The target was a response regulator from Sphingomonas, possibly just one domain of the full protein. Response regulators are the partners of sensor kinases in bacterial two-component signalling.

Target sequence: MRNGYGNTILVVDDEERIRSIIGEHLDECGFKTVLACNGDDALLLVKKCPEIDLIITDVKMPGILNGFDFIESALASRPTLRTIIMSGFTDEAETRRHVAQRFLIKPFTMSYLENEVYGLLEIDS

The site lay along an exposed β-strand and the helices and loops beside it. The binder was a 64-residue miniprotein.

Starting binder sequence: PRTVEIEIAILFEEANEETKERAEEEARRKALREYGIDPESPIDVKFMFIRGENLVIIFRVREN

Co-folded model of the target and the binder:
């Protein structure tokens, strides 16, 4: 089913397998998918791809910016972005979960992720 | 019916709406040239990502 047609999602995760699984699932939903392996590339893509509607990012990534820092920077330049953070359970993650509109504790199903995306983009399923 | 994926790379610093549209046109030409697929066939963007100095766009073309 391709309910995501017309929307573009940025997926940020340093693990290629996770990034690929999420990207393929979102493609099956009809989304255009932009992929980044770190926060620095992700910010560059936000600048060059104004069609990005929603960001899904892991918290822990190599480099200086973690997922919380990346989301804050992206929203500073584009406040209308929809935001999802994927995290393992930690005290820091709990303290900063408000940074994104949705906070998903790993592990979760692709179906659960898909439903959160549809909810944020206000897509009837 | 056949679905093919076509990779087009454009310089990241030159990426904008116009250059992305030209990349789609190039993908249609490649689909015809390499696979014999009608250039008016349905096409969409599957993935985009950075590789080196390029924005890489993976187009999906569906043969009717």
């Amino acid at each position: 089913m391709r309910n995501g047609y017309g929307n573009t999602i940025l997926v940020v995760d340093d693990e290629e397998r996770i990034r690929s699984i999420i990207g393929e699932h979102l493609d099956e939903c009809g989304f255009k998918t932009v992929l980044a392996c770190n926060g620095d590339d992700a910010l560059l893509l936000v600048k060059k791809c104004p069609e990005i509607d929603l960001i899904i990012t892991d918290v822990k990534m190599p480099g200086i910016l973690n997922g919380f820092d990346f989301i804050e920077s992206a929203l500073a330049s584009r406040p209308t972005l929809r935001t999802i953070i994927m995290s393992g359970f930690t005290d820091e993650a709990e303290t900063r979960r408000h940074v994104a509109q949705r906070f998903l504790i790993k592990p979760f199903t692709m179906s659960y992720l898909e439903n959160e995306v549809y909810g944020l983009l206000e897509i009837d399923s | 019916p056949r679905t093919v994926e076509i990779e087009i790379a454009i310089l990241f610093e030159e990426a904008n709406e116009e250059t992305k549209e030209r990349a789609e046109e190039e993908a249609r030409r490649k689909a015809l040239r390499e696979y014999g697929i009608d250039p008016e066939s349905p096409i969409d963007v599957k993935f985009m990502f950075i590789r080196g100095e390029n924005l890489v766009i993976i187009f999906r073309v569906r043969e009717n």

Every structure here was computed, and every outcome was judged from those modelled interfaces rather than measured.

In the starting model, the binder's second strand paired with the target's strand, with backbone hydrogen bonds from binder Lys46 to target Thr33 and from binder Met48 to target Thr33 and Leu35. Binder Phe49 rested against target Leu35. Nearby, binder Phe12, Glu13 and Lys20 gathered around target Lys48. Each step below was made on the best design so far, called the parent, and compared with it.

The first step put aspartate in place of binder Lys46, and the variant came out far behind in the prediction. The lysine, on the pairing strand, had formed a salt bridge with target Glu24 and lain against target Asp27. The variant could not be placed on the target with confidence, so its contacts were unknown. A negative charge facing these acidic residues probably turned attraction into repulsion.

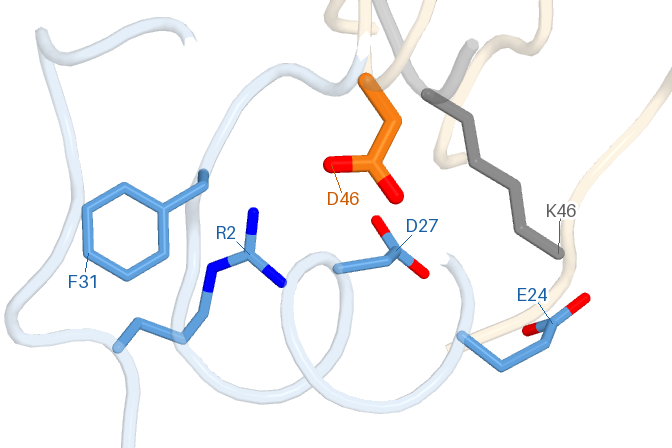
Aspartate in place of binder Lys46, laid onto the parent's pose near target Glu24 and Asp27, with the old side chain gray, the new one orange and target residues blue. Only one of the repeated predictions is pictured each time, with dashes for its possible hydrogen bonds; a bond that most other predictions lack is treated as absent in the text.

Next came leucine in place of binder Phe47, which came out level with the parent in the prediction. The phenyl ring had spread from the pairing strand across target Gly23, Glu24, Thr33 and Leu35. Of these, leucine reached only Leu35, while binder Lys46 gained a hydrogen bond between its backbone and target Thr33. The ring's broad contact apparently added little, and the parent was kept.

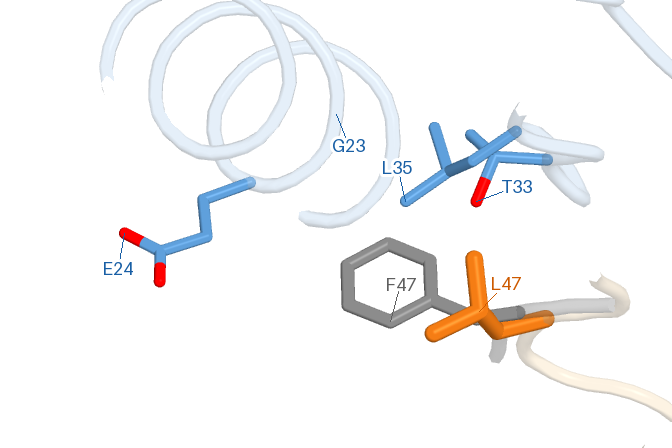
Leucine in place of binder Phe47, with target Gly23, Glu24, Thr33 and Leu35.

With phenylalanine in place of binder Ile50, the predicted effect was strongly negative. Further along the same strand, the isoleucine had nestled against Asp41, Leu44 and Leu45 of a target helix, and the variant had no reliable docked arrangement. Both side chains are hydrophobic, so shape was the likelier problem: a long, rigid ring may not fit where a compact, branched group did.

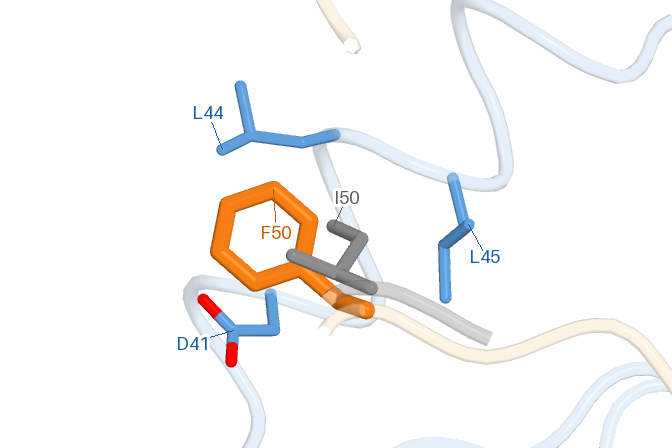
Phenylalanine in place of binder Ile50, with target Asp41, Leu44 and Leu45.

Tyrosine in place of binder Arg60, on the third strand, had an essentially neutral predicted effect. Arginine had made a salt bridge with target Asp27 but also sat near the positive charge of target Arg2. Tyrosine leaned on Asp27 and hydrogen-bonded to it. Giving up the ionic attraction may have been offset by the new contact and by relief from repulsion. Arginine stayed.

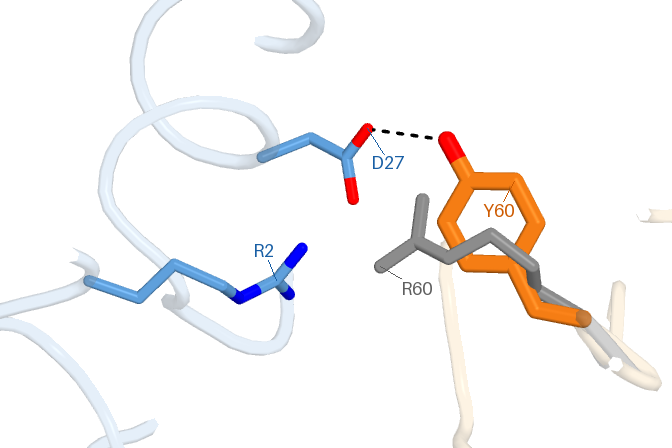
Tyrosine in place of binder Arg60, with target Arg2 and Asp27.

The following step introduced lysine in place of binder Phe47 and came out far ahead in the prediction. Where the ring had touched target Gly23, Glu24, Thr33 and Leu35, lysine lay against Thr33 alone, so the contacts did not account for the gain. One inference is that this partly polar surface suited a polar side chain better than phenylalanine or leucine. A positive charge might also have complemented target Glu24, although the new lysine made no salt bridge to it. This variant became the parent.

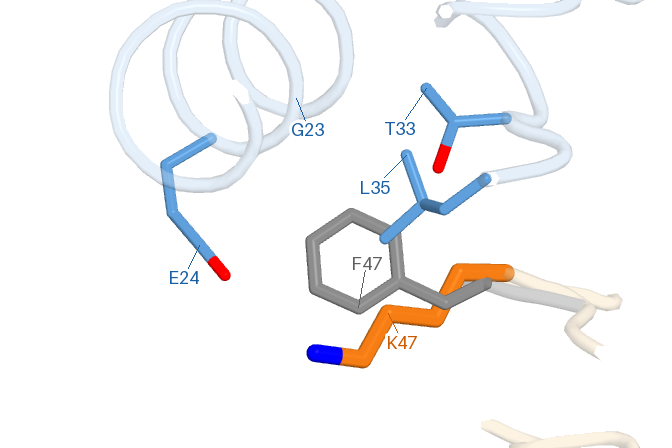
Lysine in place of binder Phe47, with target Gly23, Glu24, Thr33 and Leu35.

Aspartate in place of binder Glu53 left the prediction about where it was. The mutation shortened a loop side chain while preserving its charge, and neither version made a lasting contact with the target. It was not carried forward.

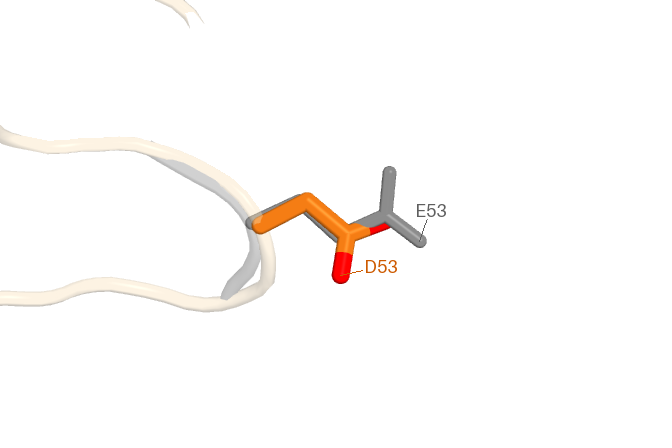
Aspartate in place of binder Glu53, with no target residue near enough to draw.

A double mutation followed, proline in place of binder Lys20 and isoleucine in place of binder Met48, and its predicted effect was strongly negative. Lys20, in the binder's first helix, had hydrogen-bonded to the backbone of target Lys48 and formed a salt bridge with target Glu51. Binder Met48 had supplied strand pairing and rested on target Val34. The modelling found no dependable placement for the variant. Proline cannot make lysine's side-chain bonds and tends to disrupt helices, while isoleucine adds bulk close to the paired backbone. Either or both could have been responsible.

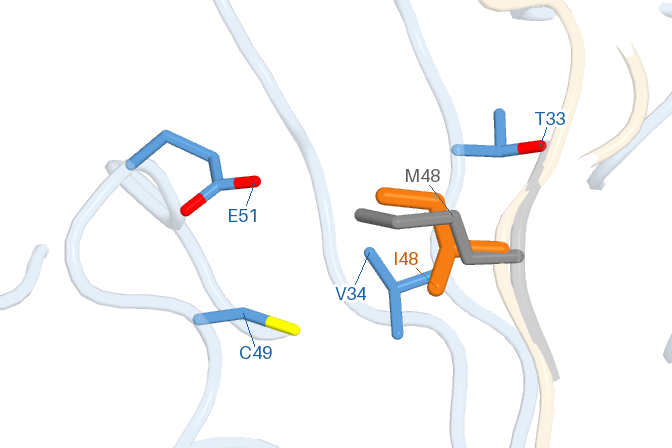
Isoleucine in place of binder Met48, laid onto the parent's pose, with target Thr33, Val34, Cys49 and Glu51.

Leucine in place of binder Phe12 came out ahead in the prediction. In the parent, this loop phenylalanine had touched target Leu44, Leu45 and Lys48, whereas leucine kept only the contact with Lys48. The hydrocarbon stem of a lysine is a reasonable partner for an aliphatic group, and the smaller residue may have let the loop settle more comfortably, though the contacts alone did not explain the improvement. Leu12 joined Lys47 in the new parent.

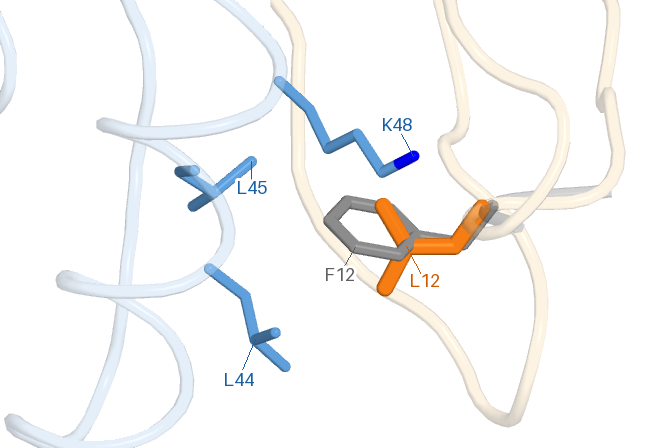
Leucine in place of binder Phe12, with target Leu44, Leu45 and Lys48.

For leucine in place of binder Met48, the predicted effect was negative. The backbone hydrogen bonds to target Thr33 and Leu35 survived, as did the contact with Val34, but the side chain now touched target Lys32 instead of Cys49. Methionine is unbranched and flexible, and it probably reached toward Cys49 in a way the forked leucine could not. The parent kept its methionine.

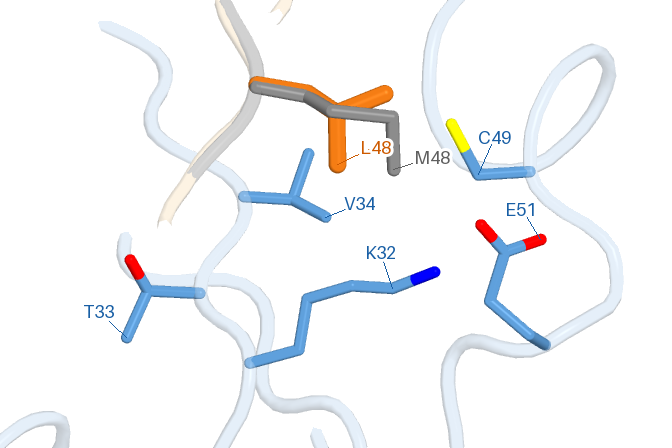
Leucine in place of binder Met48, with target Lys32, Thr33, Val34, Cys49 and Glu51.

Glycine in place of binder Leu12, together with isoleucine in place of binder Ala15, fell far behind the parent in the prediction. Both original loop residues had lain against target Lys48, and the variant's position on the target was too uncertain to interpret. Glycine removes a side chain and loosens the backbone, while isoleucine could crowd a space that held only a methyl group. The step did not separate these possibilities.

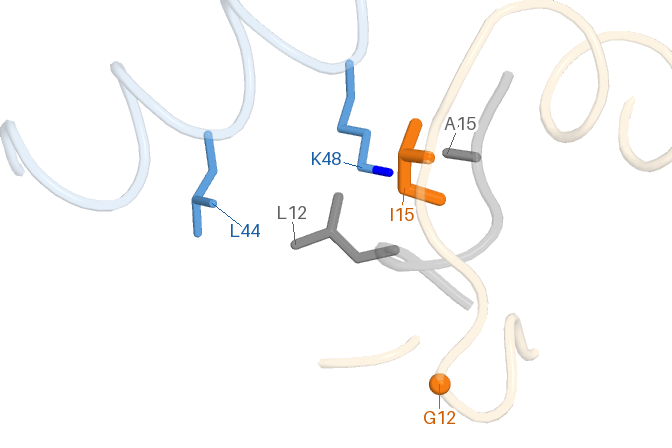
Glycine in place of binder Leu12 and isoleucine in place of binder Ala15, laid onto the parent's pose, with target Leu44 and Lys48.

Serine in place of binder Asp38 made no appreciable difference to the prediction. This loop position had no persistent contact with the target before or after, so removing its charge apparently mattered little to the interface. The parent was unchanged.

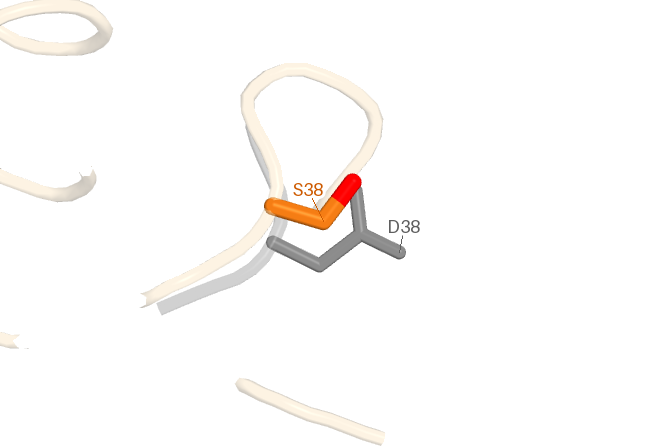
Serine in place of binder Asp38, with no target residue close enough to show.

With aspartate in place of binder Asn54, on the third strand, the design came out even in the prediction. The mutation added a negative charge with almost no change of shape, but neither residue engaged the target consistently. Asparagine was retained.

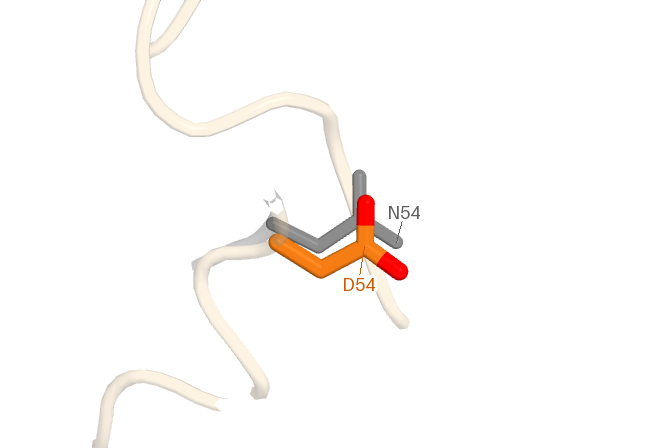
Aspartate in place of binder Asn54, with no target residue within drawing range.

The next step placed leucine in place of binder Glu14, and the predicted effect was strongly negative. Neither side chain held a stable contact with the target, so the contacts offered no explanation. The position did belong to the loop that met target Lys48, and a hydrophobic residue there might have altered the loop's preferred shape. The mutation was dropped.

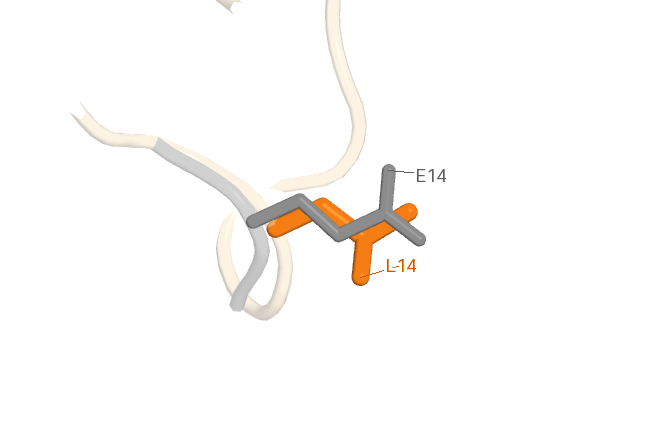
Leucine in place of binder Glu14, with no target residue near enough to appear.

Valine in place of binder Leu12, combined with lysine in place of binder Glu14, came out on a par with the parent in the prediction. Valine touched target Leu44 where leucine had touched Lys48, and the new lysine just grazed target Lys48, which the glutamate had not steadily reached. A negative charge at position 14 was therefore dispensable, at least alongside valine, although opposing effects of the two mutations could have cancelled. Neither was adopted.

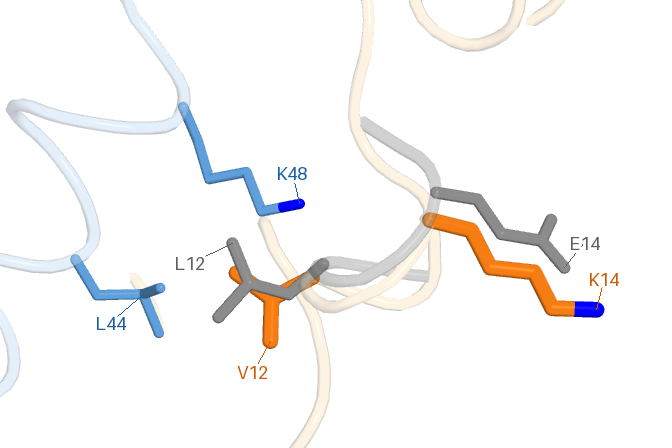
Valine in place of binder Leu12 and lysine in place of binder Glu14, with target Leu44 and Lys48.

Glutamate in place of binder Arg60 came out behind in the prediction. It removed the unfavorable pairing with target Arg2, but also the salt bridge with target Asp27, and made no lasting contact of its own. Elsewhere, binder Lys46 lost its salt bridge with target Glu24, and binder Lys47 lost touch with target Thr33. Since uncharged tyrosine had been tolerated here earlier, the likely trouble was a side chain repelled by Asp27 and unable to partner it. Arginine remained.

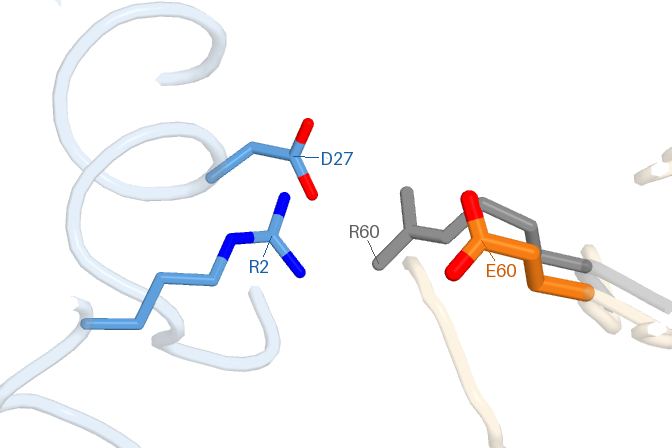
Glutamate in place of binder Arg60, with target Arg2 and Asp27.

Isoleucine in place of binder Val45 and leucine in place of binder Lys47 together had a strongly negative predicted effect. On the pairing strand, valine had rested against target Lys32 and lysine against target Thr33, but their replacements only brushed those residues. Between them, binder Lys46 lost its salt bridge with target Glu24. The result agreed with leucine having earlier done no better than phenylalanine at position 47, though the isoleucine may have shared the blame.

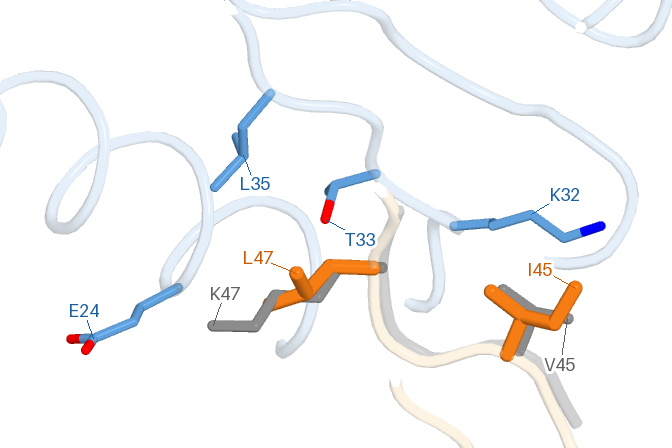
Isoleucine in place of binder Val45 and leucine in place of binder Lys47, with target Glu24, Lys32, Thr33 and Leu35.

Serine in place of binder Ala9, with threonine in place of binder Lys47, came out ahead in the prediction. Position 9, on the first strand, had no sustained target contact in either form. Threonine kept lysine's contact with target Thr33 and added hydrogen bonds to both its backbone and its side chain. Binder Arg60 also no longer sat close to target Arg2. A short, hydroxyl-bearing residue that favors β-strands plausibly reinforced the pairing, but serine was never tried alone and could have contributed through the binder's fold. Both mutations were carried forward.

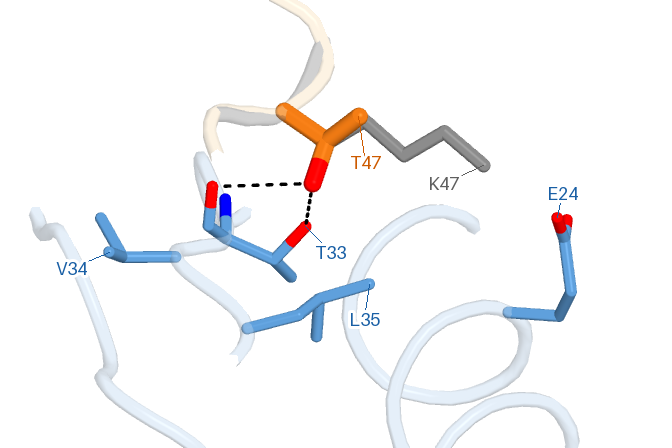
Threonine in place of binder Lys47, with target Glu24, Thr33, Val34 and Leu35.

That variant was the best design overall. It carried Ser9, Leu12 and Thr47, had a confidently modelled interface, and came out far ahead of the starting binder in the prediction.

Final binder sequence: PRTVEIEISILLEEANEETKERAEEEARRKALREYGIDPESPIDVKTMFIRGENLVIIFRVREN

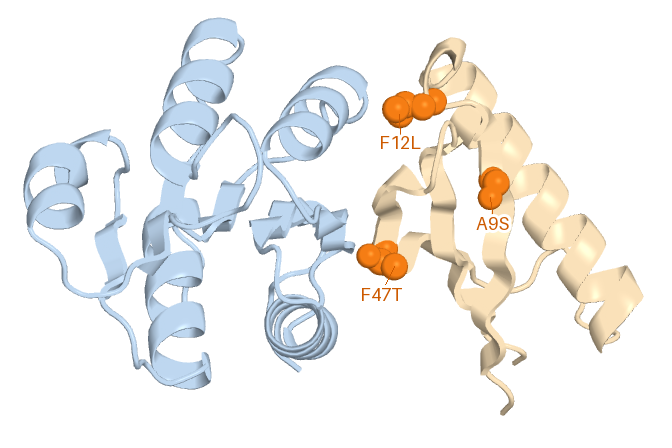
The whole final complex, with the target pale blue, the binder pale orange and the side chains that differ from the start shown as orange spheres.

For this target, the predictions favored a binder strand paired with target Thr33 and Leu35, with each side chain matched to its own patch. On that strand, they favored lysine at position 46 facing target Glu24 and Asp27, and a polar residue at 47, with threonine able to hydrogen-bond to target Thr33. They preferred flexible methionine at 48 against target Val34 and Cys49, and compact isoleucine at 50 against target Leu44 and Leu45. Around that core, they favored a medium-sized aliphatic residue at binder position 12 beside target Lys48, and arginine or tyrosine at 60 to partner target Asp27. Binder Glu13, Lys20 and Phe49 also held contacts in the final model, though none was tested alone.

The predictions disfavored acidic residues at binder positions 46 and 60, phenylalanine or leucine at 47, leucine at 14 or 48, and phenylalanine at 50. They also went against proline at 20 with isoleucine at 48, and glycine at 12 with isoleucine at 15. At positions 12 and 47, suitable size and polarity appeared to matter more than how much of the target a side chain touched.